# Designing a minibinder for a DjlA domain protein

The surface this binder covers is mostly helical, with a stretch of alanines bordered by larger hydrophobic and charged side chains. It belongs to a co-chaperone DjlA N-terminal domain-containing protein from Alphaproteobacteria. The binder, 63 residues long, lays two helices against it.

Target sequence: MPASPEAISPARGRAMTAAMNAVSAEVLLLLRLALTDEAIGSREADVLRRFAASVLKFSDDEVAEIMSALEDLALEVDIMQARANFRQMSHERRLILAETLFELAMRDAELGCRAERLTTRVCDVLALGAEDVAHLSG

Starting binder: SKEEIARKFDKVLNYIEREKKIAVKEIKEHPKEIPEKDVKMIYSTFKNAYSFVSNLKKLALAR

Here is the predicted structure of the unmutated complex.
Amino acid sequence: MPASPEAISPARGRAMTAAMNAVSAEVLLLLRLALTDEAIGSREADVLRRFAASVLKFSDDEVAEIMSALEDLALEVDIMQARANFRQMSHERRLILAETLFELAMRDAELGCRAERLTTRVCDVLALGAEDVAHLSG
Amino acid sequence: SKEEIARKFDKVLNYIEREKKIAVKEIKEHPKEIPEKDVKMIYSTFKNAYSFVSNLKKLALAR
């Protein structure tokens, strides 16, 4: 509730929404890696599909394409490389991604109910310490 | 099929480029409505997102 989308100029709102839409692919991949270190099962696929459609506001066609790409990241080597790619980001960028995912995850009832576990997994993926995200898990 | 994988990541990259065009249009048409710190953050966001997905495409194709 405290992160209210207060009234802003429409142009700023549209530009910020477009930027958020671009971050959405990174956030979805981060969530995918936080859900499992293995190939996506049906439960993980359902969570990711719902998150993409309901929280990130992707169209049905976009969800189908993104989910197909995420399912193609099935081999352990590919997953390890995706994790390494996140970890090569700057500390500030990794914090921004974590904050973005947590803010958006609270909009999904299932992920919100599991916030502590999600935080632990996201910190593992991003190589963040508990102190880095203490203000988010709180 | 590596070609199918490449097409899927290209669709994500094209999505990012489409959203970038929308944001850039708003920035250029309404310069006083968007604080400069937000403009910088918006451009950085698109650069980072595009680079990230591009790198994943390279990793997926290396398989």

All structures and binding outcomes here are computed predictions, not laboratory measurements. Each variant is made from the baseline, the best design so far, and compared with it. Residues belong to the binder unless marked as the target's.

## 1. What does Tyr15Trp + Leu59Ser do?

Predicted affinity increases, and both mutations enter the baseline. In helix 1, Trp15 keeps tyrosine's contacts with target Asn21 and Phe58 and adds target Ala22. In helix 2, Ser59 meets target Gln81 as leucine does. The broader ring may outweigh losses elsewhere, including Lys11's salt bridge to target Glu65, but neither mutation is tested alone.

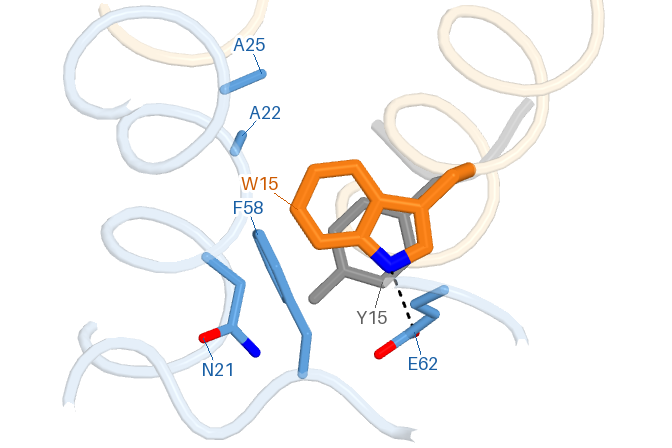
Tyr15Trp, with the old side chain gray, the new one orange, and target Asn21, Ala22, Phe58 and Glu62 blue. Here and below, any dashes link polar atoms that lie close in one sampled model; some don't hold up in repeat predictions, and the text doesn't count them.

## 2. How does Ile34Ser + Asp38Glu fare?

It is a far poorer predicted binder, so the baseline stays. In the baseline, loop residue Ile34 rests against target Ala11 and Arg12, while Asp38 in helix 2 forms a salt bridge with that arginine. The variant cannot be placed reliably, leaving its contacts unknown. Small, polar serine may remove a hydrophobic anchor.

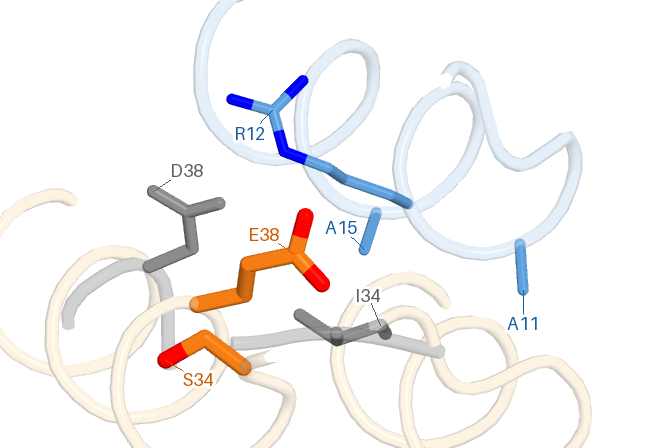
Ile34Ser + Asp38Glu laid onto the earlier design's pose, beside target Ala11, Arg12 and Ala15.

## 3. What happens with Lys8Gln + Leu56Asn?

Predicted affinity decreases, and the pair is dropped. Lys8 in helix 1 pairs with the negative charge of target Asp72, and Leu56 in helix 2 touches target Ala82. Both neutral amides only graze the target. Losing the salt bridge, the hydrophobic contact or both could be responsible.

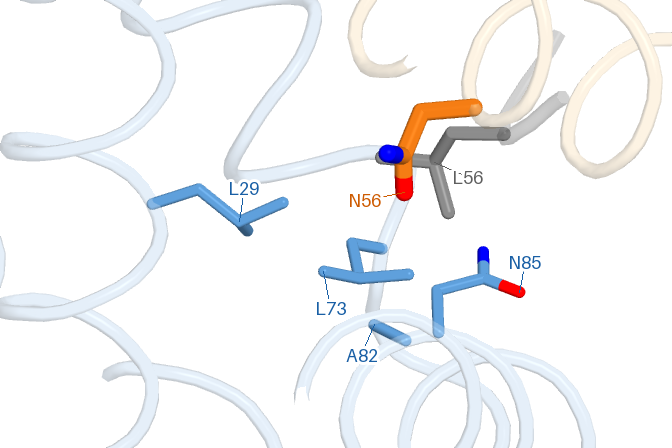
Leu56Asn near target Leu29, Leu73, Ala82 and Asn85.

## 4. What is the effect of Phe9Trp?

This variant is a better predicted binder and becomes the baseline. Phe9 in helix 1 scarcely reaches target Leu73, whereas tryptophan settles against both that leucine and target Ala69. Its larger ring probably closes a gap over this nonpolar patch.

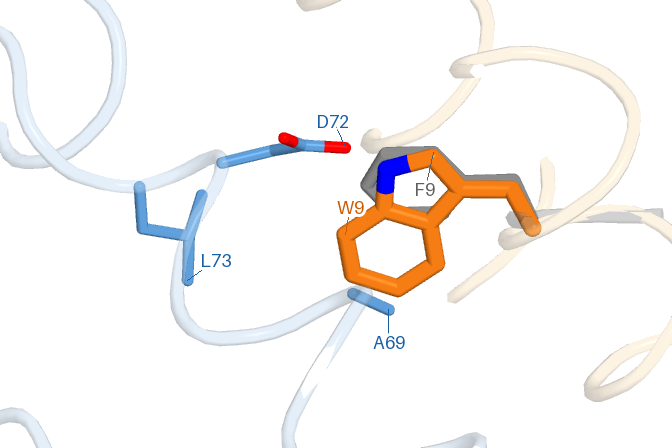
Phe9Trp beside target Ala69, Asp72 and Leu73.

## 5. How does Ile34Phe compare?

Predicted affinity is essentially unchanged, so Ile34 stays. Phenylalanine keeps the loop against target Ala11 and Arg12 and adds target Ala15, but Ile42 loses contact with target Ala15 and Ala19. The extra bulk seems to trade one piece of packing for another.

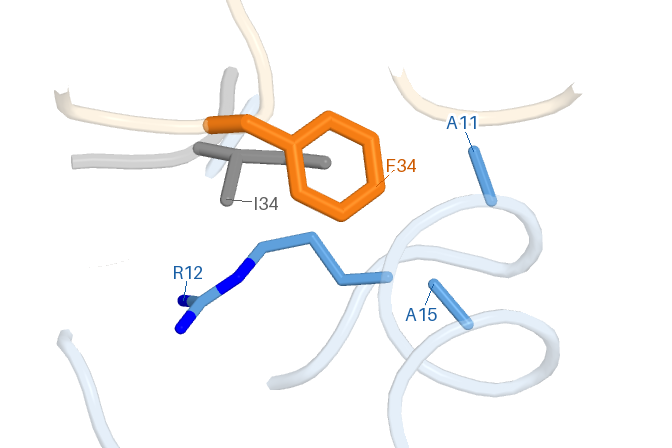
Ile34Phe next to target Ala11, Arg12 and Ala15.

## 6. What comes of Trp9Phe + Lys32Met?

The result is a poorer predicted binder, which is set aside. Phe9 touches target Leu73 but gives up target Ala69. Loop position 32 has no lasting target contact with either side chain. Since the variant reverses the gain from Phe9Trp, the smaller ring is the likely cause.

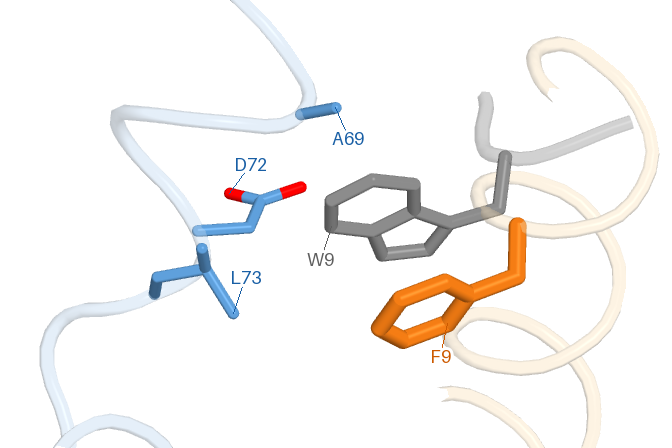
Trp9Phe beside target Ala69, Asp72 and Leu73.

## 7. What does Lys32Asp + Arg63Lys do?

Predicted affinity decreases, and neither mutation is kept. At the binder's end, Lys63 preserves arginine's salt bridge to target Asp78 but no longer nestles against it. Position 32 reverses charge, still without steady target contact. Either that reversal or the loss of arginine's broad, flat tip might matter.

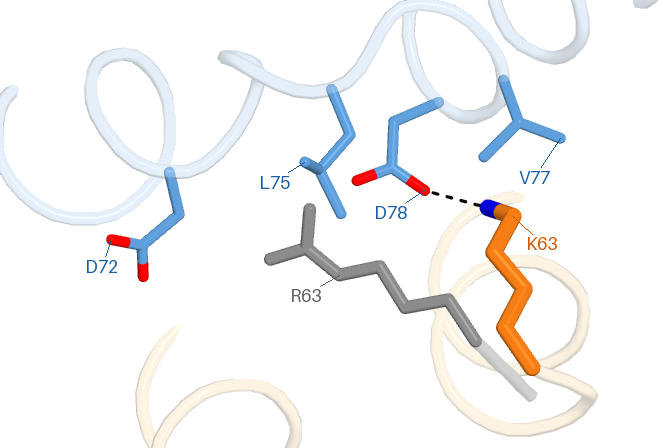
Arg63Lys near target Leu75, Val77 and Asp78.

## 8. How does Trp15Asn fare?

It makes a poorer predicted binder, and Trp15 remains. In the baseline, tryptophan spans target Asn21, Ala22, Phe58 and Glu62, hydrogen-bonding to the last. Asparagine merely brushes that glutamate, and Ser59 loses target Gln81. A short polar group apparently cannot cover this wide site.

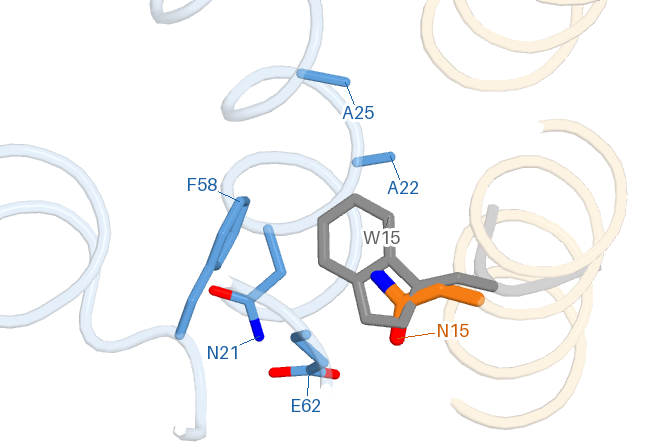
Trp15Asn among target Asn21, Ala22, Phe58 and Glu62.

## 9. What happens with Lys37Met + Phe46Val?

Predicted affinity decreases, leaving the baseline in place. Both positions lie in helix 2, but position 37 makes no steady target contact before or after. Phe46 covers target Ala18, Ala19 and Ala22, while valine reaches only the middle one. Alanines protrude so little that the binder probably has to supply the bulk.

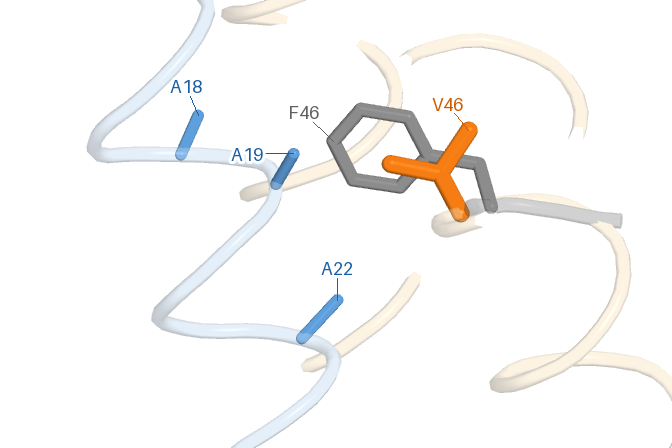
Phe46Val opposite target Ala18, Ala19 and Ala22.

## 10. What comes of Met41Phe + Ala49Met?

This is a far better predicted binder, and both helix 2 mutations are carried forward. Phe41 keeps methionine's contact with target Met16 and adds target Met20. Where Ala49 touches target Ala22, Met49 extends to target Ala25, Glu26 and Leu29. Other contacts shift in both directions. Wider hydrophobic coverage plausibly explains the gain, though each mutation's share is unknown.

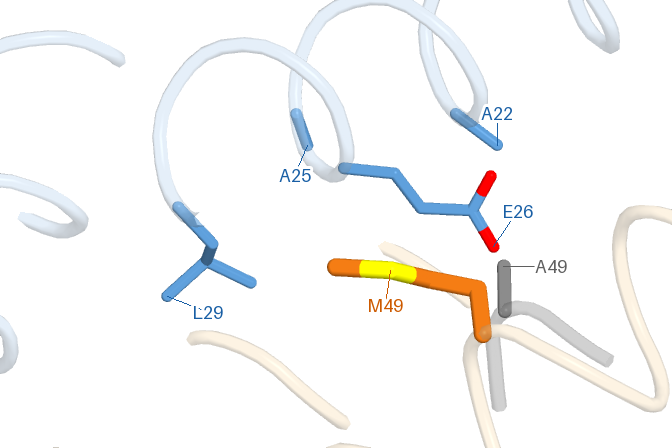
Ala49Met with target Ala22, Ala25, Glu26 and Leu29.

## 11. How does Ile22Val + Phe41Leu compare?

Predicted affinity decreases sharply, and the baseline holds. Val22 in helix 1 retains isoleucine's contact with target Ala18. Leu41, however, loses target Met20 and hardly meets target Met16, while Trp9, Trp15 and binder Glu26 each shed a contact. This points toward the missing ring, without ruling out a cost from valine.

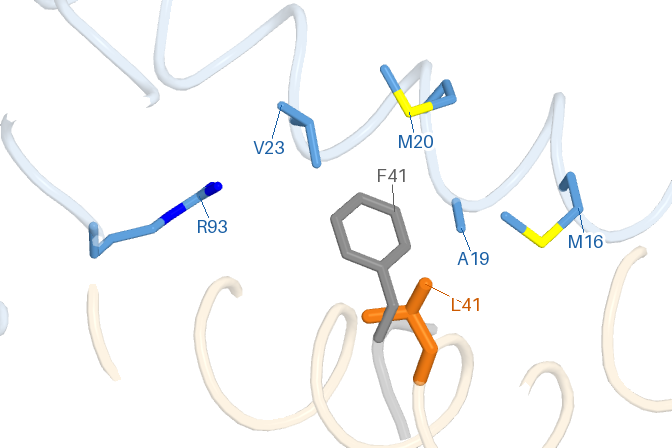
Phe41Leu near target Met16, Ala19, Met20 and Val23.

## 12. What is the effect of Ala23Gln + Ala60Leu?

The variant is a much poorer predicted binder and is discarded. In the baseline, Ala23 in helix 1 sits against target Ala15, and Ala60 in helix 2 just grazes target Asp78. No dependable arrangement emerges for the variant. Glutamine may be too large for a close alanine-to-alanine fit, but there are no new contacts to confirm this.

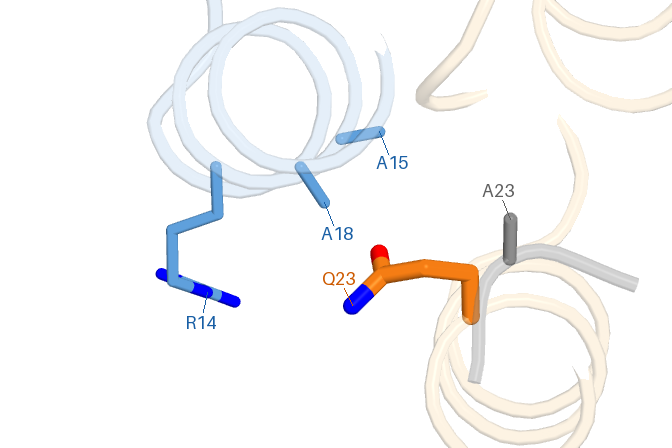
Ala23Gln beside target Arg14, Ala15 and Ala18.

## 13. What does Phe46Ile do?

Predicted affinity decreases greatly, so Phe46 stays. Isoleucine loses target Ala18 and only skims target Ala19 and Ala22, with mixed changes elsewhere. This single mutation echoes the valine variant: hydrophobicity alone seems insufficient, and a compact, branched side chain covers the alanines less well than a flat ring.

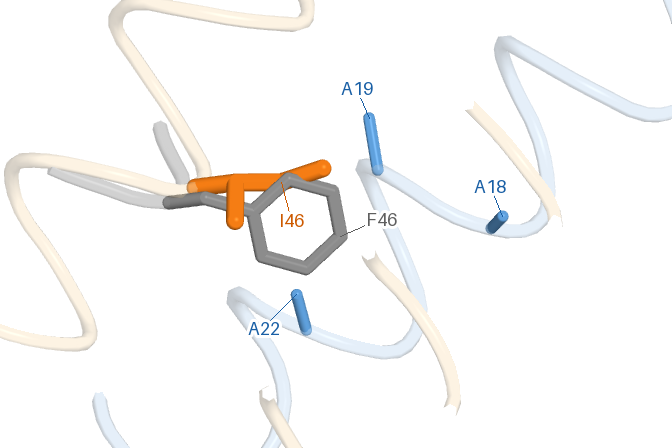
Phe46Ile opposite target Ala18, Ala19 and Ala22.

## 14. How does Glu26Gln + Thr45Lys fare?

It is a far poorer predicted binder and is not adopted. Gln26 in helix 1 keeps glutamate's packing, but the salt bridge to target Arg14 becomes a hydrogen bond. In helix 2, Thr45's hydrogen bond to target Arg93 is lost, and Lys45 brings a positive charge near that arginine while touching target Val23. Weaker attraction and new repulsion could both contribute.

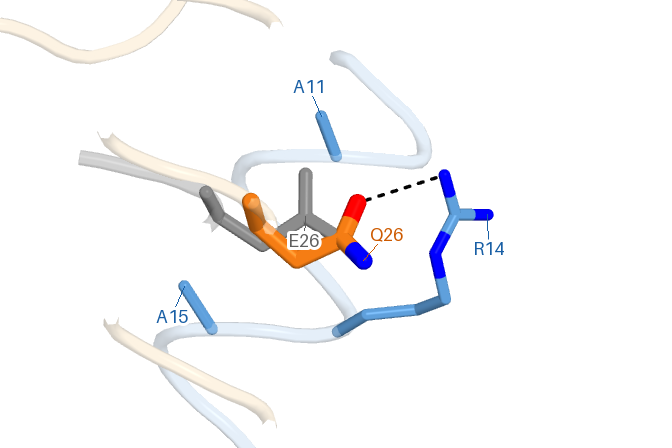
Glu26Gln next to target Ala11, Arg14 and Ala15.

## 15. What happens with Ala23Gln + Lys37Arg?

Predicted affinity decreases steeply, and the baseline is retained. Ala23 normally meets target Ala15 and Lys37 has no stable target partner, but the variant's placement is too uncertain to assign contacts. Ala23Gln now appears in two large losses with different companions, strengthening the inference that position 23 has little room.

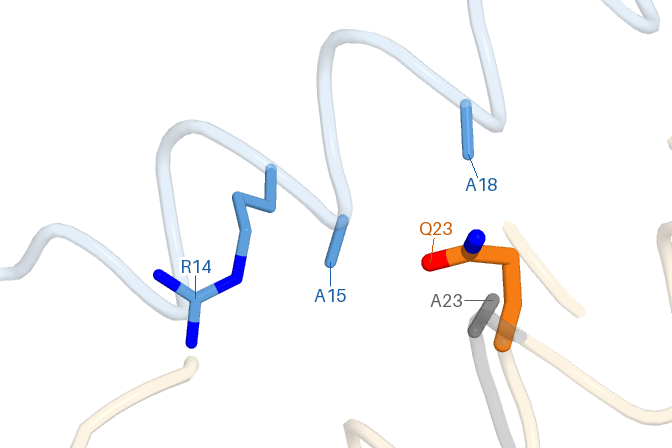
Ala23Gln with target Arg14, Ala15 and Ala18.

## 16. How does Asp38Glu compare?

Predicted affinity stays about the same, and Asp38 is kept. Glutamate preserves the salt bridge to target Arg12 and the contact with target Met16. It also leans on the arginine, while Ile34 loses target Ala11. This tolerance suggests that Ile34Ser drives the loss in variant 2, although the baseline differs.

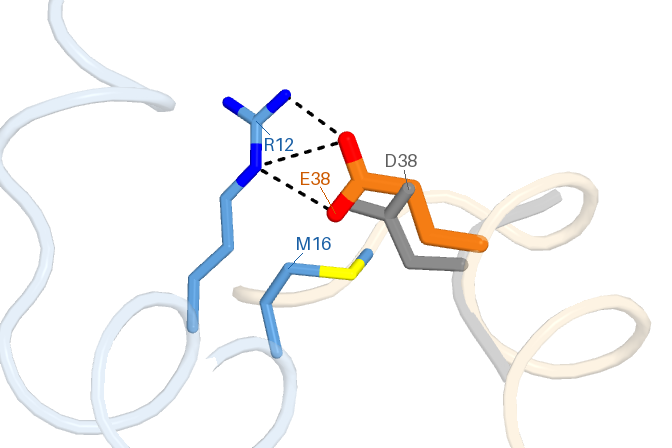
Asp38Glu beside target Arg12 and Met16.

## Which design comes out best?

Variant 10 does, carrying Phe9Trp + Tyr15Trp + Met41Phe + Ala49Met + Leu59Ser. It is a far better predicted binder than the starting design, and its interface is modelled with confidence.

Final binder: SKEEIARKWDKVLNWIEREKKIAVKEIKEHPKEIPEKDVKFIYSTFKNMYSFVSNLKKSALAR

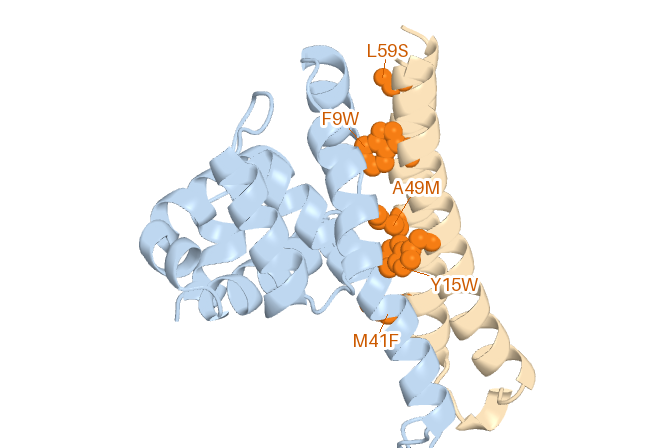
The final complex, with the target pale blue, the binder pale orange and side chains that differ from the start as orange spheres.

## What does this target want from a binder?

The predictions favor large hydrophobic side chains over the alanine-rich surface. Evidence is clearest for Trp9 against target Leu29 and Ala69, Trp15 beside target Phe58, and Phe46 across target Ala18, Ala19 and Ala22. Phe41 and Met49 are favored as a pair, and position 34 accepts isoleucine or phenylalanine. Ile42 and Phe52 also pack broadly but are untested.

Around this core, the predictions favor complementary charges: binder Glu26 for target Arg14, either acid at position 38 for target Arg12, Lys8 for target Asp72 and Arg63 for target Asp78. Much of that evidence comes from paired mutations and is less certain.

They argue against shrinking the aromatic residues and, more tentatively, against bulk at position 23, small polar residues at 34 or 56, and a positive charge at 45 beside target Arg93.